The target is a tail fiber assembly protein from Gluconacetobacter. The site where the starting design sits combines a short helix with a neighboring strand and loops.

Target sequence: MNTHTHRHFFSASENVFLAAAMRERYTVAGSWPEDAVGVTDEVYTVFGGQPPAGQIRGIAADGSPCWVNAPVVQLSLVDQARSALTRAQQTVWAEFGALGDAVPAVWIAYQRALRAIADGTDTASTALPAAPGTEGAR

Starting design, a 79-residue helical minibinder: SKSMNRFAESVIIQLRQIKAEIEKRMGGRPYSDRLAKLLKEIDILIEKLERNPGEYSNSEMLFELLQTRRAVREELAKQ

Computed backbone of the complex, before any changes:
């Protein structure tokens, strides 16, 4: 006789481990993944915890969990510009706006260049403009 | 936030992806009452997770995510 009571299930389609103790709750809600398969406690212990440094859980060809190197994600120039604009606005407020000082023209031009990239009106640029503070100026 | 546990962060990201999928699928069409209610419930869940991630276990967060995904999928299929 084979006991097949598992404490843990794995769904390849959702890339998650599910507790058997939660199965009835999922079933009542109609949200239990149809591809969920019982796994050993050893598989859960290895792949259900914190990934090793620089890795994420992936799905092997047979549907089992495995570790893969985390993909190198390079932000698009638009996303980089949006992030830089947020930082620039914080800097401008802290260094000038909060003090009642006029915003220097170099900072105004910088913010406008970033906004043009971020909103798509500048499609020619291949890199962000340099921030004014990178020149060692105040 | 850097103080939020990484599992809660992952769940929040996936909840936001569900919202984005609804917006894309509907393409500006008005939301049904149920879909509008689901969107509101997603926002409430995200806020709870951001405010107090320790209130939920990882199993509870996962349950809420998968239940939400199924409910949204089911409602969108009625289109």
């Amino acid at each position: 006789m084979n006991t097949h009571t598992h404490r843990h299930f794995f769904s390849a389609s959702e890339n998650v481990f599910l507790a058997a103790a939660m199965r009835e709750r999922y079933t009542v809600a109609g949200s239990w993944p149809e591809d969920a398969v019982g796994v050993t406690d050893e598989v859960y212990t290895v792949f259900g915890g914190q990934p090793p440094a620089g890795q994420i859980r992936g799905i092997a060809a047979d549907g089992s969990p495995c570790w893969v190197n985390a993909p190198v994600v390079q932000l698009s120039l638009v996303d980089q510009a949006r992030s830089a604009l947020t930082r620039a606005q914080q800097t401008v407020w802290a260094e000038f706006g909060a003090l009642g000082d006029a915003v220097p023209a170099v900072w105004i031009a910088y913010q406008r260049a970033l906004r043009a990239i971020a909103d798509g009106t500048d499609t020619a640029s291949t890199a962000l403009p340099a921030a004014p503070g990178t020149e060692g100026a105040r | 936030s850097k103080s939020m546990n990484r599992f809660a962060e992952s769940v929040i990201i996936q909840l936001r992806q569900i919202k984005a999928e609804i917006e894309k699928r509907m393409g500006g069409r008005p939301y049904s009452d149920r879909l509008a209610k689901l969107l509101k419930e997603i926002d409430i869940l995200i806020e709870k997770l951001e405010r107090n991630p320790g209130e939920y276990s990882n199993s509870e967060m996962l349950f809420e995510l998968l239940q939400t995904r199924r409910a949204v999928r089911e409602e969108l299929a009625k289109q």

At first, the binder engages through helix 3. Its L62 rests on target V16, F63 on target M22, R25, Y26 and A29, and L66 on target E14 and Y26. All structures and changes in binding described here come from computation, not from measurement. Each mutant is compared with the reference, the best design so far, and mutations always refer to the binder.

## Mutant 1

Binder R69 forms a salt bridge with target E14, while R70 lies against target G30 and S31 and hydrogen-bonds to the G30 backbone. What do R69→I and R70→K do?

Predicted binding is about the same, and the starting design remains the reference. I69 has no lasting contact, but K70 keeps the backbone bond and Q67 gains a hydrogen bond to target S31. The salt bridge appears dispensable in this setting.

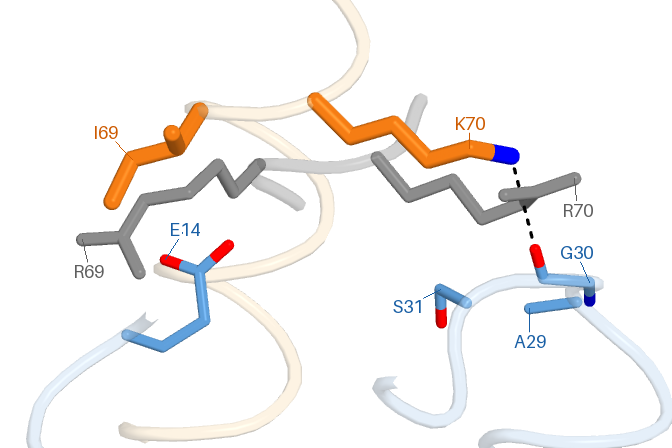
R69→I and R70→K near target E14, G30 and S31, with old side chains in gray, new ones in orange and target residues in blue. Dashes in these pictures mark polar contacts in a single prediction; only those that persist from model to model count as bonds in the text.

## Mutant 2

Binder Q67 touches target A29, and R70 bonds to the backbone of target G30. How does the acidic pair Q67→E and R70→E fare?

It is predicted to bind far worse, and the binder cannot be placed reliably. Glutamate cannot donate a hydrogen bond to a backbone carbonyl and might be repelled by target E14, though neither mutation is tested alone.

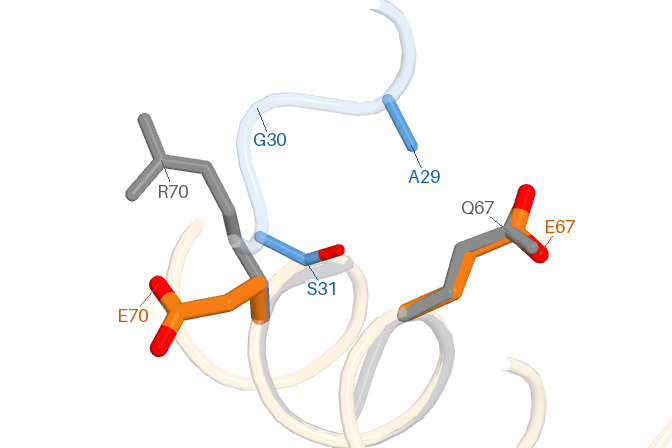
Q67→E and R70→E overlaid on the reference pose, beside target A29, G30 and S31.

## Mutant 3

What if Q67→M and R69→Y replace the residues that touch target A29 and pair with target E14?

The calculation strongly disfavors this mutant and finds no dependable arrangement. Mutant 1 gives up the same salt bridge without penalty, so the new side chains may be the difficulty, but there are no contacts to show how.

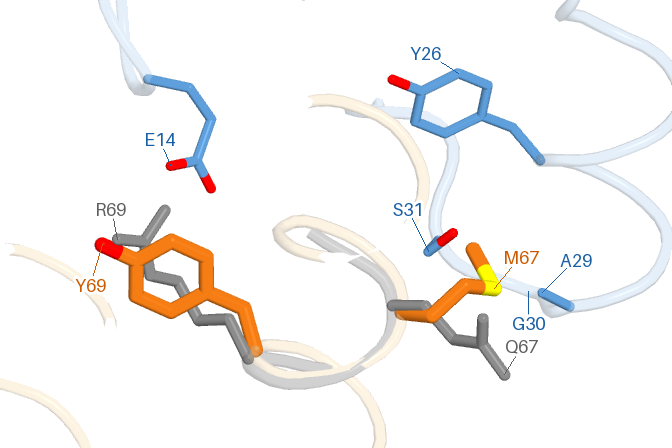
Q67→M and R69→Y overlaid on the reference pose, near target E14, Y26 and A29.

## Mutant 4

Binder R70 holds the target loop at G30 and S31, whereas R73 only grazes target E14. What follows from R70→G and R73→A?

The mutant underperforms badly in silico, and its position is uncertain. Glycine has no side chain to reach the loop and tends to loosen helices, either of which could contribute alongside the loss of positive charge.

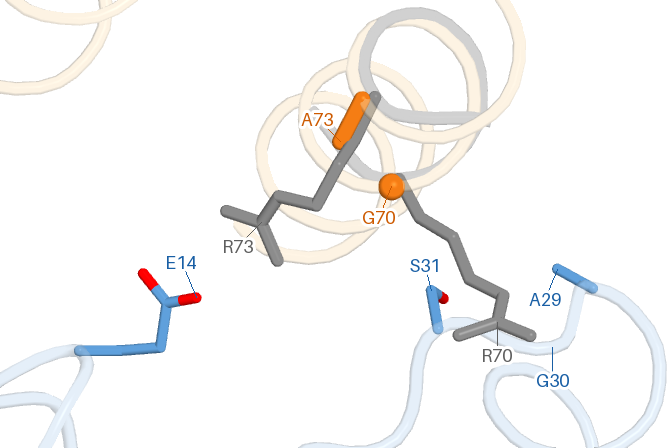
R70→G and R73→A overlaid on the reference pose, with target E14, G30 and S31.

## Mutant 5

Binder E60 brushes target R25, L66 meets target E14 and Y26, Q67 touches target A29, and R70 bonds to target G30. What is the effect of E60→K, L66→A, Q67→K and R70→L?

Binding is predicted to be much weaker, with no trustworthy pose. The cause cannot be separated out, although this mutant, like mutants 2 and 4, removes the side-chain hydrogen-bond donor at position 70.

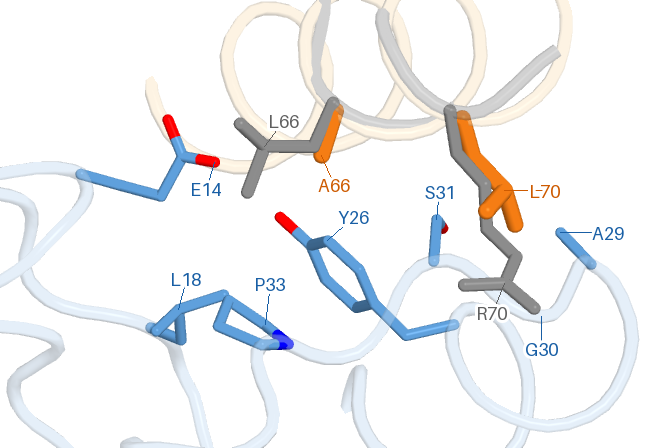
L66→A and R70→L overlaid on the reference pose, among target E14, Y26, G30 and S31.

## Mutant 6

On binder helix 1, R16 and Q17 have no persistent contact with the target. What happens with R16→Y and Q17→L?

This mutant is predicted to bind far better and becomes the reference. The binder shifts, setting Y16 against target V73 and L75, and L17 against target P71 and V73. Along the same helix, R6 bonds to the backbone of target P51, F7 meets target G49, and S10 meets target I56, while helix 3 gives up its packing on target V16 and A29. The new side chains probably suit this nonpolar loop better than the polar originals do, letting helix 1 widen the interface.

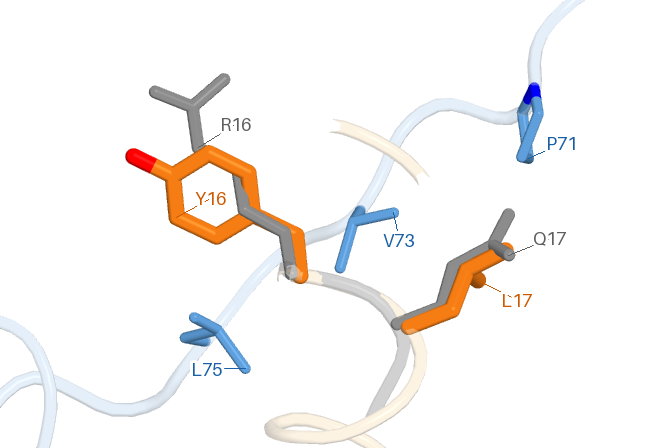
R16→Y and Q17→L by target P71, V73 and L75, with the earlier binder superposed on the new pose.

## Mutant 7

Binder M4 skims target Q50, and Y16 now rests on target V73 and L75. How do M4→I and Y16→F compare?

They are heavily disfavored by the calculation. The binder adopts a different pose, in which neither new residue holds a contact. The tyrosine hydroxyl might matter, but the contacts do not explain so large a change, and M4→I may share responsibility.

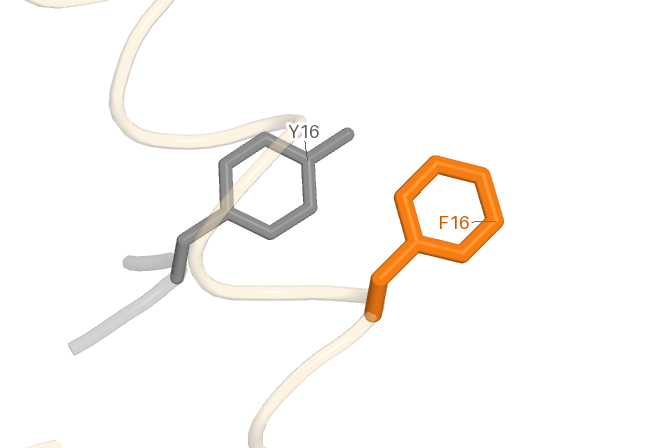
Y16→F, with the reference superposed on the mutant's pose.

## Mutant 8

Binder F7 lies on target G48 and G49, I13 on target I56 and P71, and Y31 on target R82, while L65 just reaches target V16. What comes of F7→H, I13→L, Y31→D and L65→F?

The mutant is predicted to bind far more weakly. None of the new residues stays in touch with the target. As the pose shifts, helix 3 regains some early contacts, but R6, S10 and Y16 lose their hold on target P51, I56 and V73, respectively. A loosened helix 1 is a plausible cause.

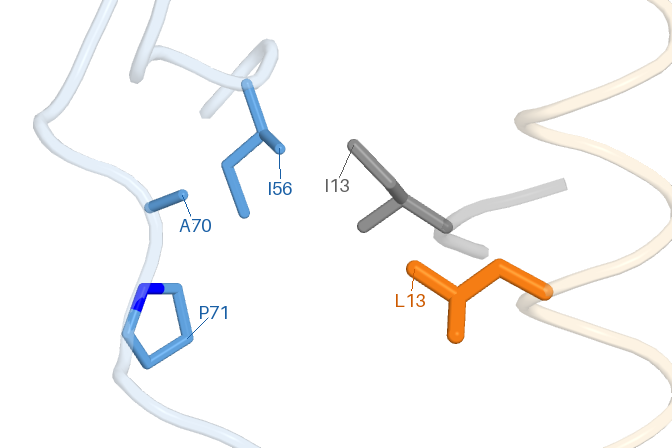
I13→L with target I56, A70 and P71.

## Mutant 9

Binder F7 covers target G48 and G49, D43 contacts target S83 and T86, L66 sits among target E14, Y26 and P33, and Q67 bonds to target S31. Where do F7→K, D43→R, L66→I and Q67→I lead?

They lead to far worse predicted binding. In a shifted pose, K7 bonds to the backbone of target G48, I66 meets target V16 and Y26, and I67 hardly reaches the target. R43 comes close to target R82, another positive charge. That repulsion may contribute, as may the packing lost by binder S10 and I13.

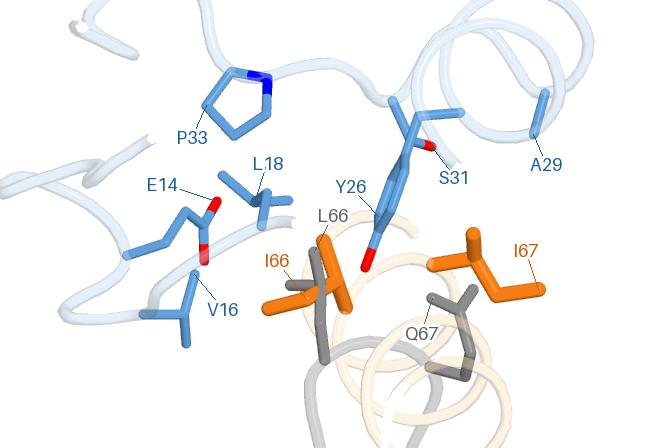
L66→I and Q67→I near target V16, Y26, A29 and S31.

## Mutant 10

Binder S10 touches target I56, and L66 contacts target E14, Y26 and P33. What changes with S10→V and L66→I?

The pair underperforms by a wide margin in silico. V10 meets target P51 instead, I66 lies on target V16 and Y26, and R6 loses its bond to target P51. Both new side chains branch close to the backbone, which might disturb the fit, but their effects cannot be told apart.

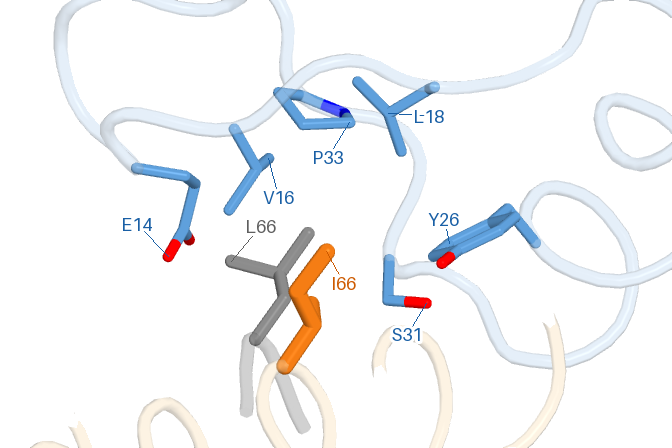
L66→I among target E14, V16, Y26 and P33.

## Mutant 11

Binder F7 rests on target G48 and G49, D43 bonds to target S83, E47 pairs with target R87, and R70 touches target S31. How does the design respond to F7→E, D43→N, E47→P and R70→K?

It is predicted to bind much worse. The pose moves, and although K70 stays on target S31 and N43 bonds to target R82, E7 finds no steady partner and P47 only grazes target T86. Binder S10 and I13 both leave target I56. Lost helix 1 packing and a proline within helix 2 are likely liabilities.

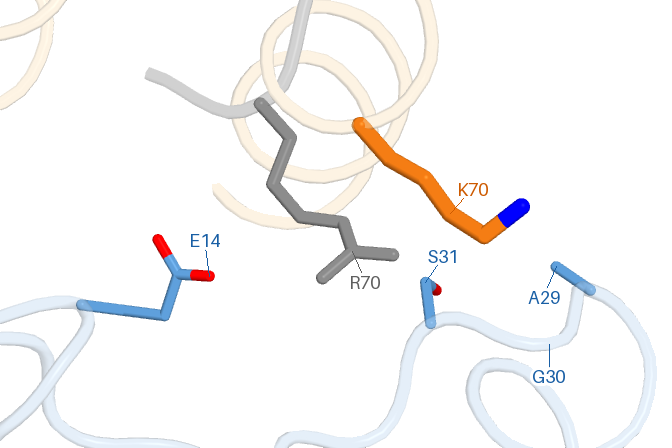
R70→K beside target E14, G30 and S31.

## Mutant 12

Binder K19 lies along target L75, forms a salt bridge with target D79 and bonds to target S83, while Q67 bonds to target S31. What results from K19→A and Q67→L?

The calculation disfavors them sharply. A19 has no stable contact, L67 merely brushes target S31, and the shifted binder loses contacts made by R6, F7 and S10. The lysine may help hold helix 1 in place, although it is not changed alone.

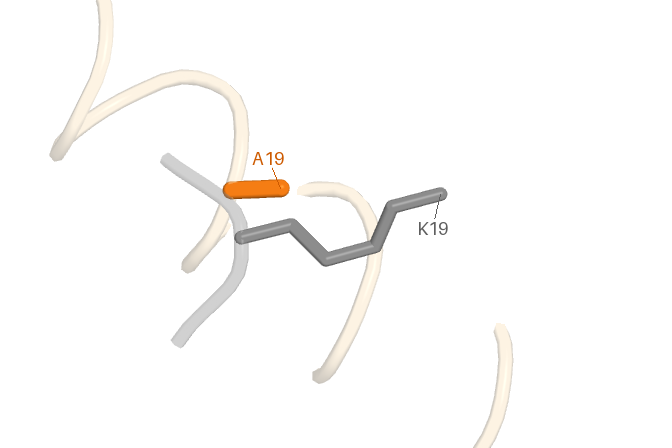
K19→A, with the reference superposed on the mutant's pose.

## Mutant 13

Binder D43 contacts target S83 and T86, S59 skims target A19, M22 and Y26, L62 touches target F17, and R69 pairs with target E14. What do D43→N, S59→L, L62→E and R69→K bring?

The mutant is predicted to bind more tightly, and all four mutations pass into the new reference. L59 nestles among target H8, F17, L18, A19 and Y44. E62 lies on target V16 and F17 and forms a salt bridge with target R57. N43 bonds to target R82, and K69 preserves the links to target E14. Filling a largely nonpolar patch and adding a charge pair probably help, though no mutation can be credited alone.

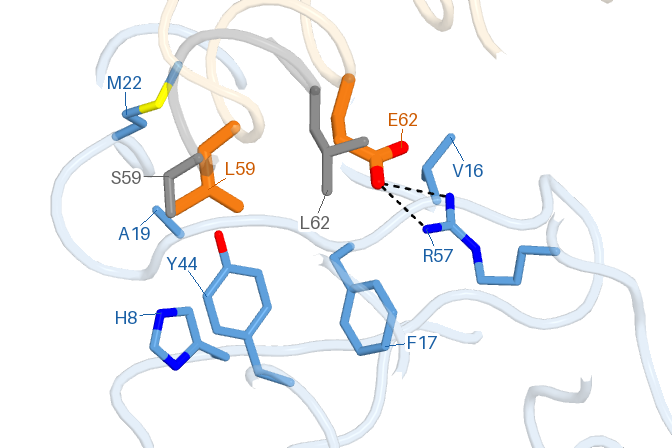
S59→L and L62→E with target H8, V16, F17, Y44 and R57.

## Mutant 14

Binder L66 is surrounded by target E14, Y26, S31 and P33, and Q67 bonds to target S31. What is the consequence of L66→G and Q67→L?

The calculation finds little difference, so the reference stays. Both new residues make only glancing contact, but E60 gains a salt bridge with target R25, E62 bonds to the backbone of target F17, and R70 replaces K69 in pairing with target E14. These gains may offset the lost packing.

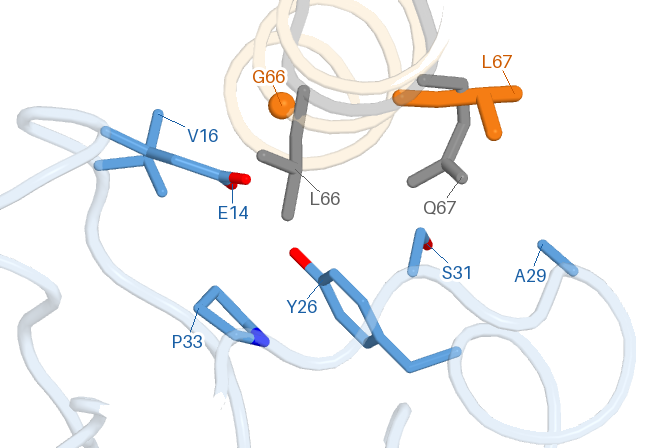
L66→G and Q67→L near target E14, Y26, S31 and P33.

## Mutant 15

Binder R6 and N58 bond to the target backbone at P51 and G48, respectively. Binder Y16 covers target V73, L75 and D79, and R51 engages target T86, Q89 and Q90. How do R6→K, Y16→L, R51→W and N58→S perform?

Together they underperform in silico. K6 makes a backbone hydrogen bond with target Q50, S58 bonds to target Y44, and L16 retains only target L75. W51 leans on target Q89 and Q90 without the former hydrogen bonds. Losing those bonds, or some coverage of the nonpolar loop, could explain the decline.

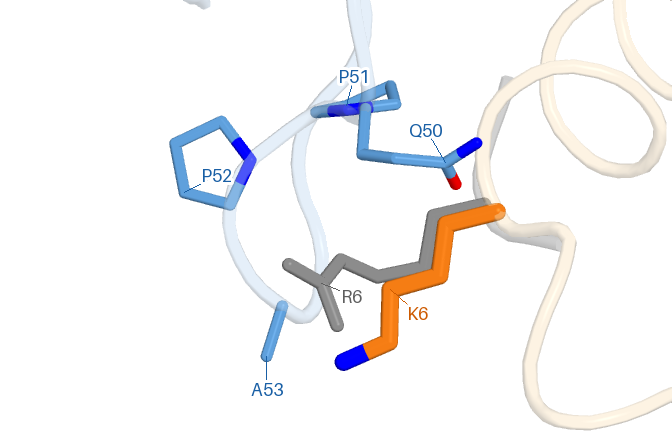
R6→K beside target Q50, P51, P52 and A53.

## Mutant 16

Binder K2 has no regular partner, Y16 covers target V73, L75 and D79, E47 pairs with target R82, and R51 bonds to target Q89 and Q90. What about K2→Q, Y16→F, E47→Y and R51→H?

This mutant is predicted to bind worse. F16 keeps the tyrosine's contacts and Q2 stays free, but Y47 disengages, H51 scarcely reaches target T86 and Q90, and E50 leaves target S83. The pattern suggests that the cost lies in the polar contacts of helix 2.

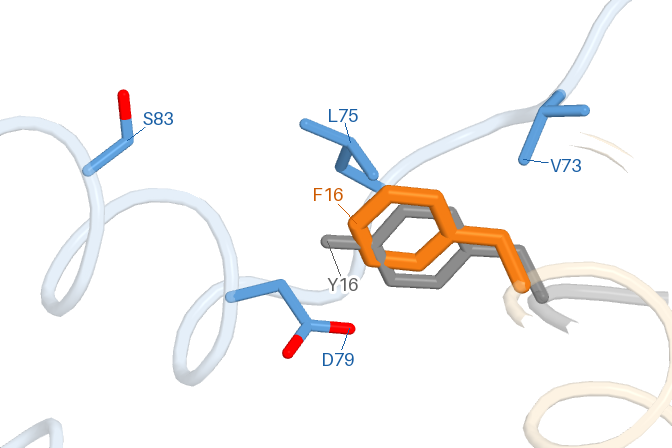
Y16→F with target V73, L75, D79 and S83.

## What the predictions favor

The best design overall is mutant 13, which carries R16→Y, Q17→L, D43→N, S59→L, L62→E and R69→K. It is predicted to bind far better than the start, and its interface is modelled with confidence.

Final sequence: SKSMNRFAESVIIQLYLIKAEIEKRMGGRPYSDRLAKLLKEINILIEKLERNPGEYSNLEMEFELLQTKRAVREELAKQ

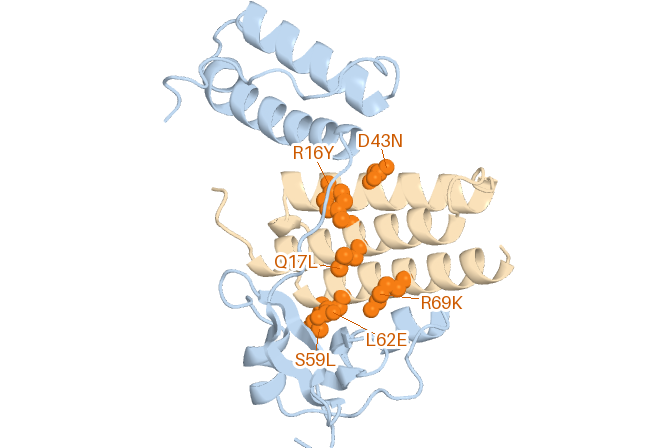
The whole final complex, with the target in pale blue, the binder in pale orange and side chains that differ from the start as orange spheres.

The predictions favor a binder that engages this target with all three helices. On helix 1, they favor large hydrophobic side chains, Y16 and L17, against target P71, V73 and L75, supported by R6, F7, S10 and I13 and by a positive K19 opposite target D79. On helix 2, they favor polar residues: N43 and E47 at target R82, E50 at target S83, and R51 at target Q89 and Q90.

On helix 3, the favored arrangement has a nonpolar L59 by target F17 and Y44, an acidic E62 by target R57, an aromatic F63 on target M22 and Y26, and arginine or lysine at position 70 reaching the backbone of target G30. The packing of binder L66 and the salt bridge from position 69 can each be spared in at least one setting.

The calculation disfavors combinations that loosen helix 1, remove the donor at binder position 70, put arginine at position 43 near target R82, or break up the polar contacts of helix 2. Because every mutant combines mutations, these preferences are firmer for groups of residues than for any single position.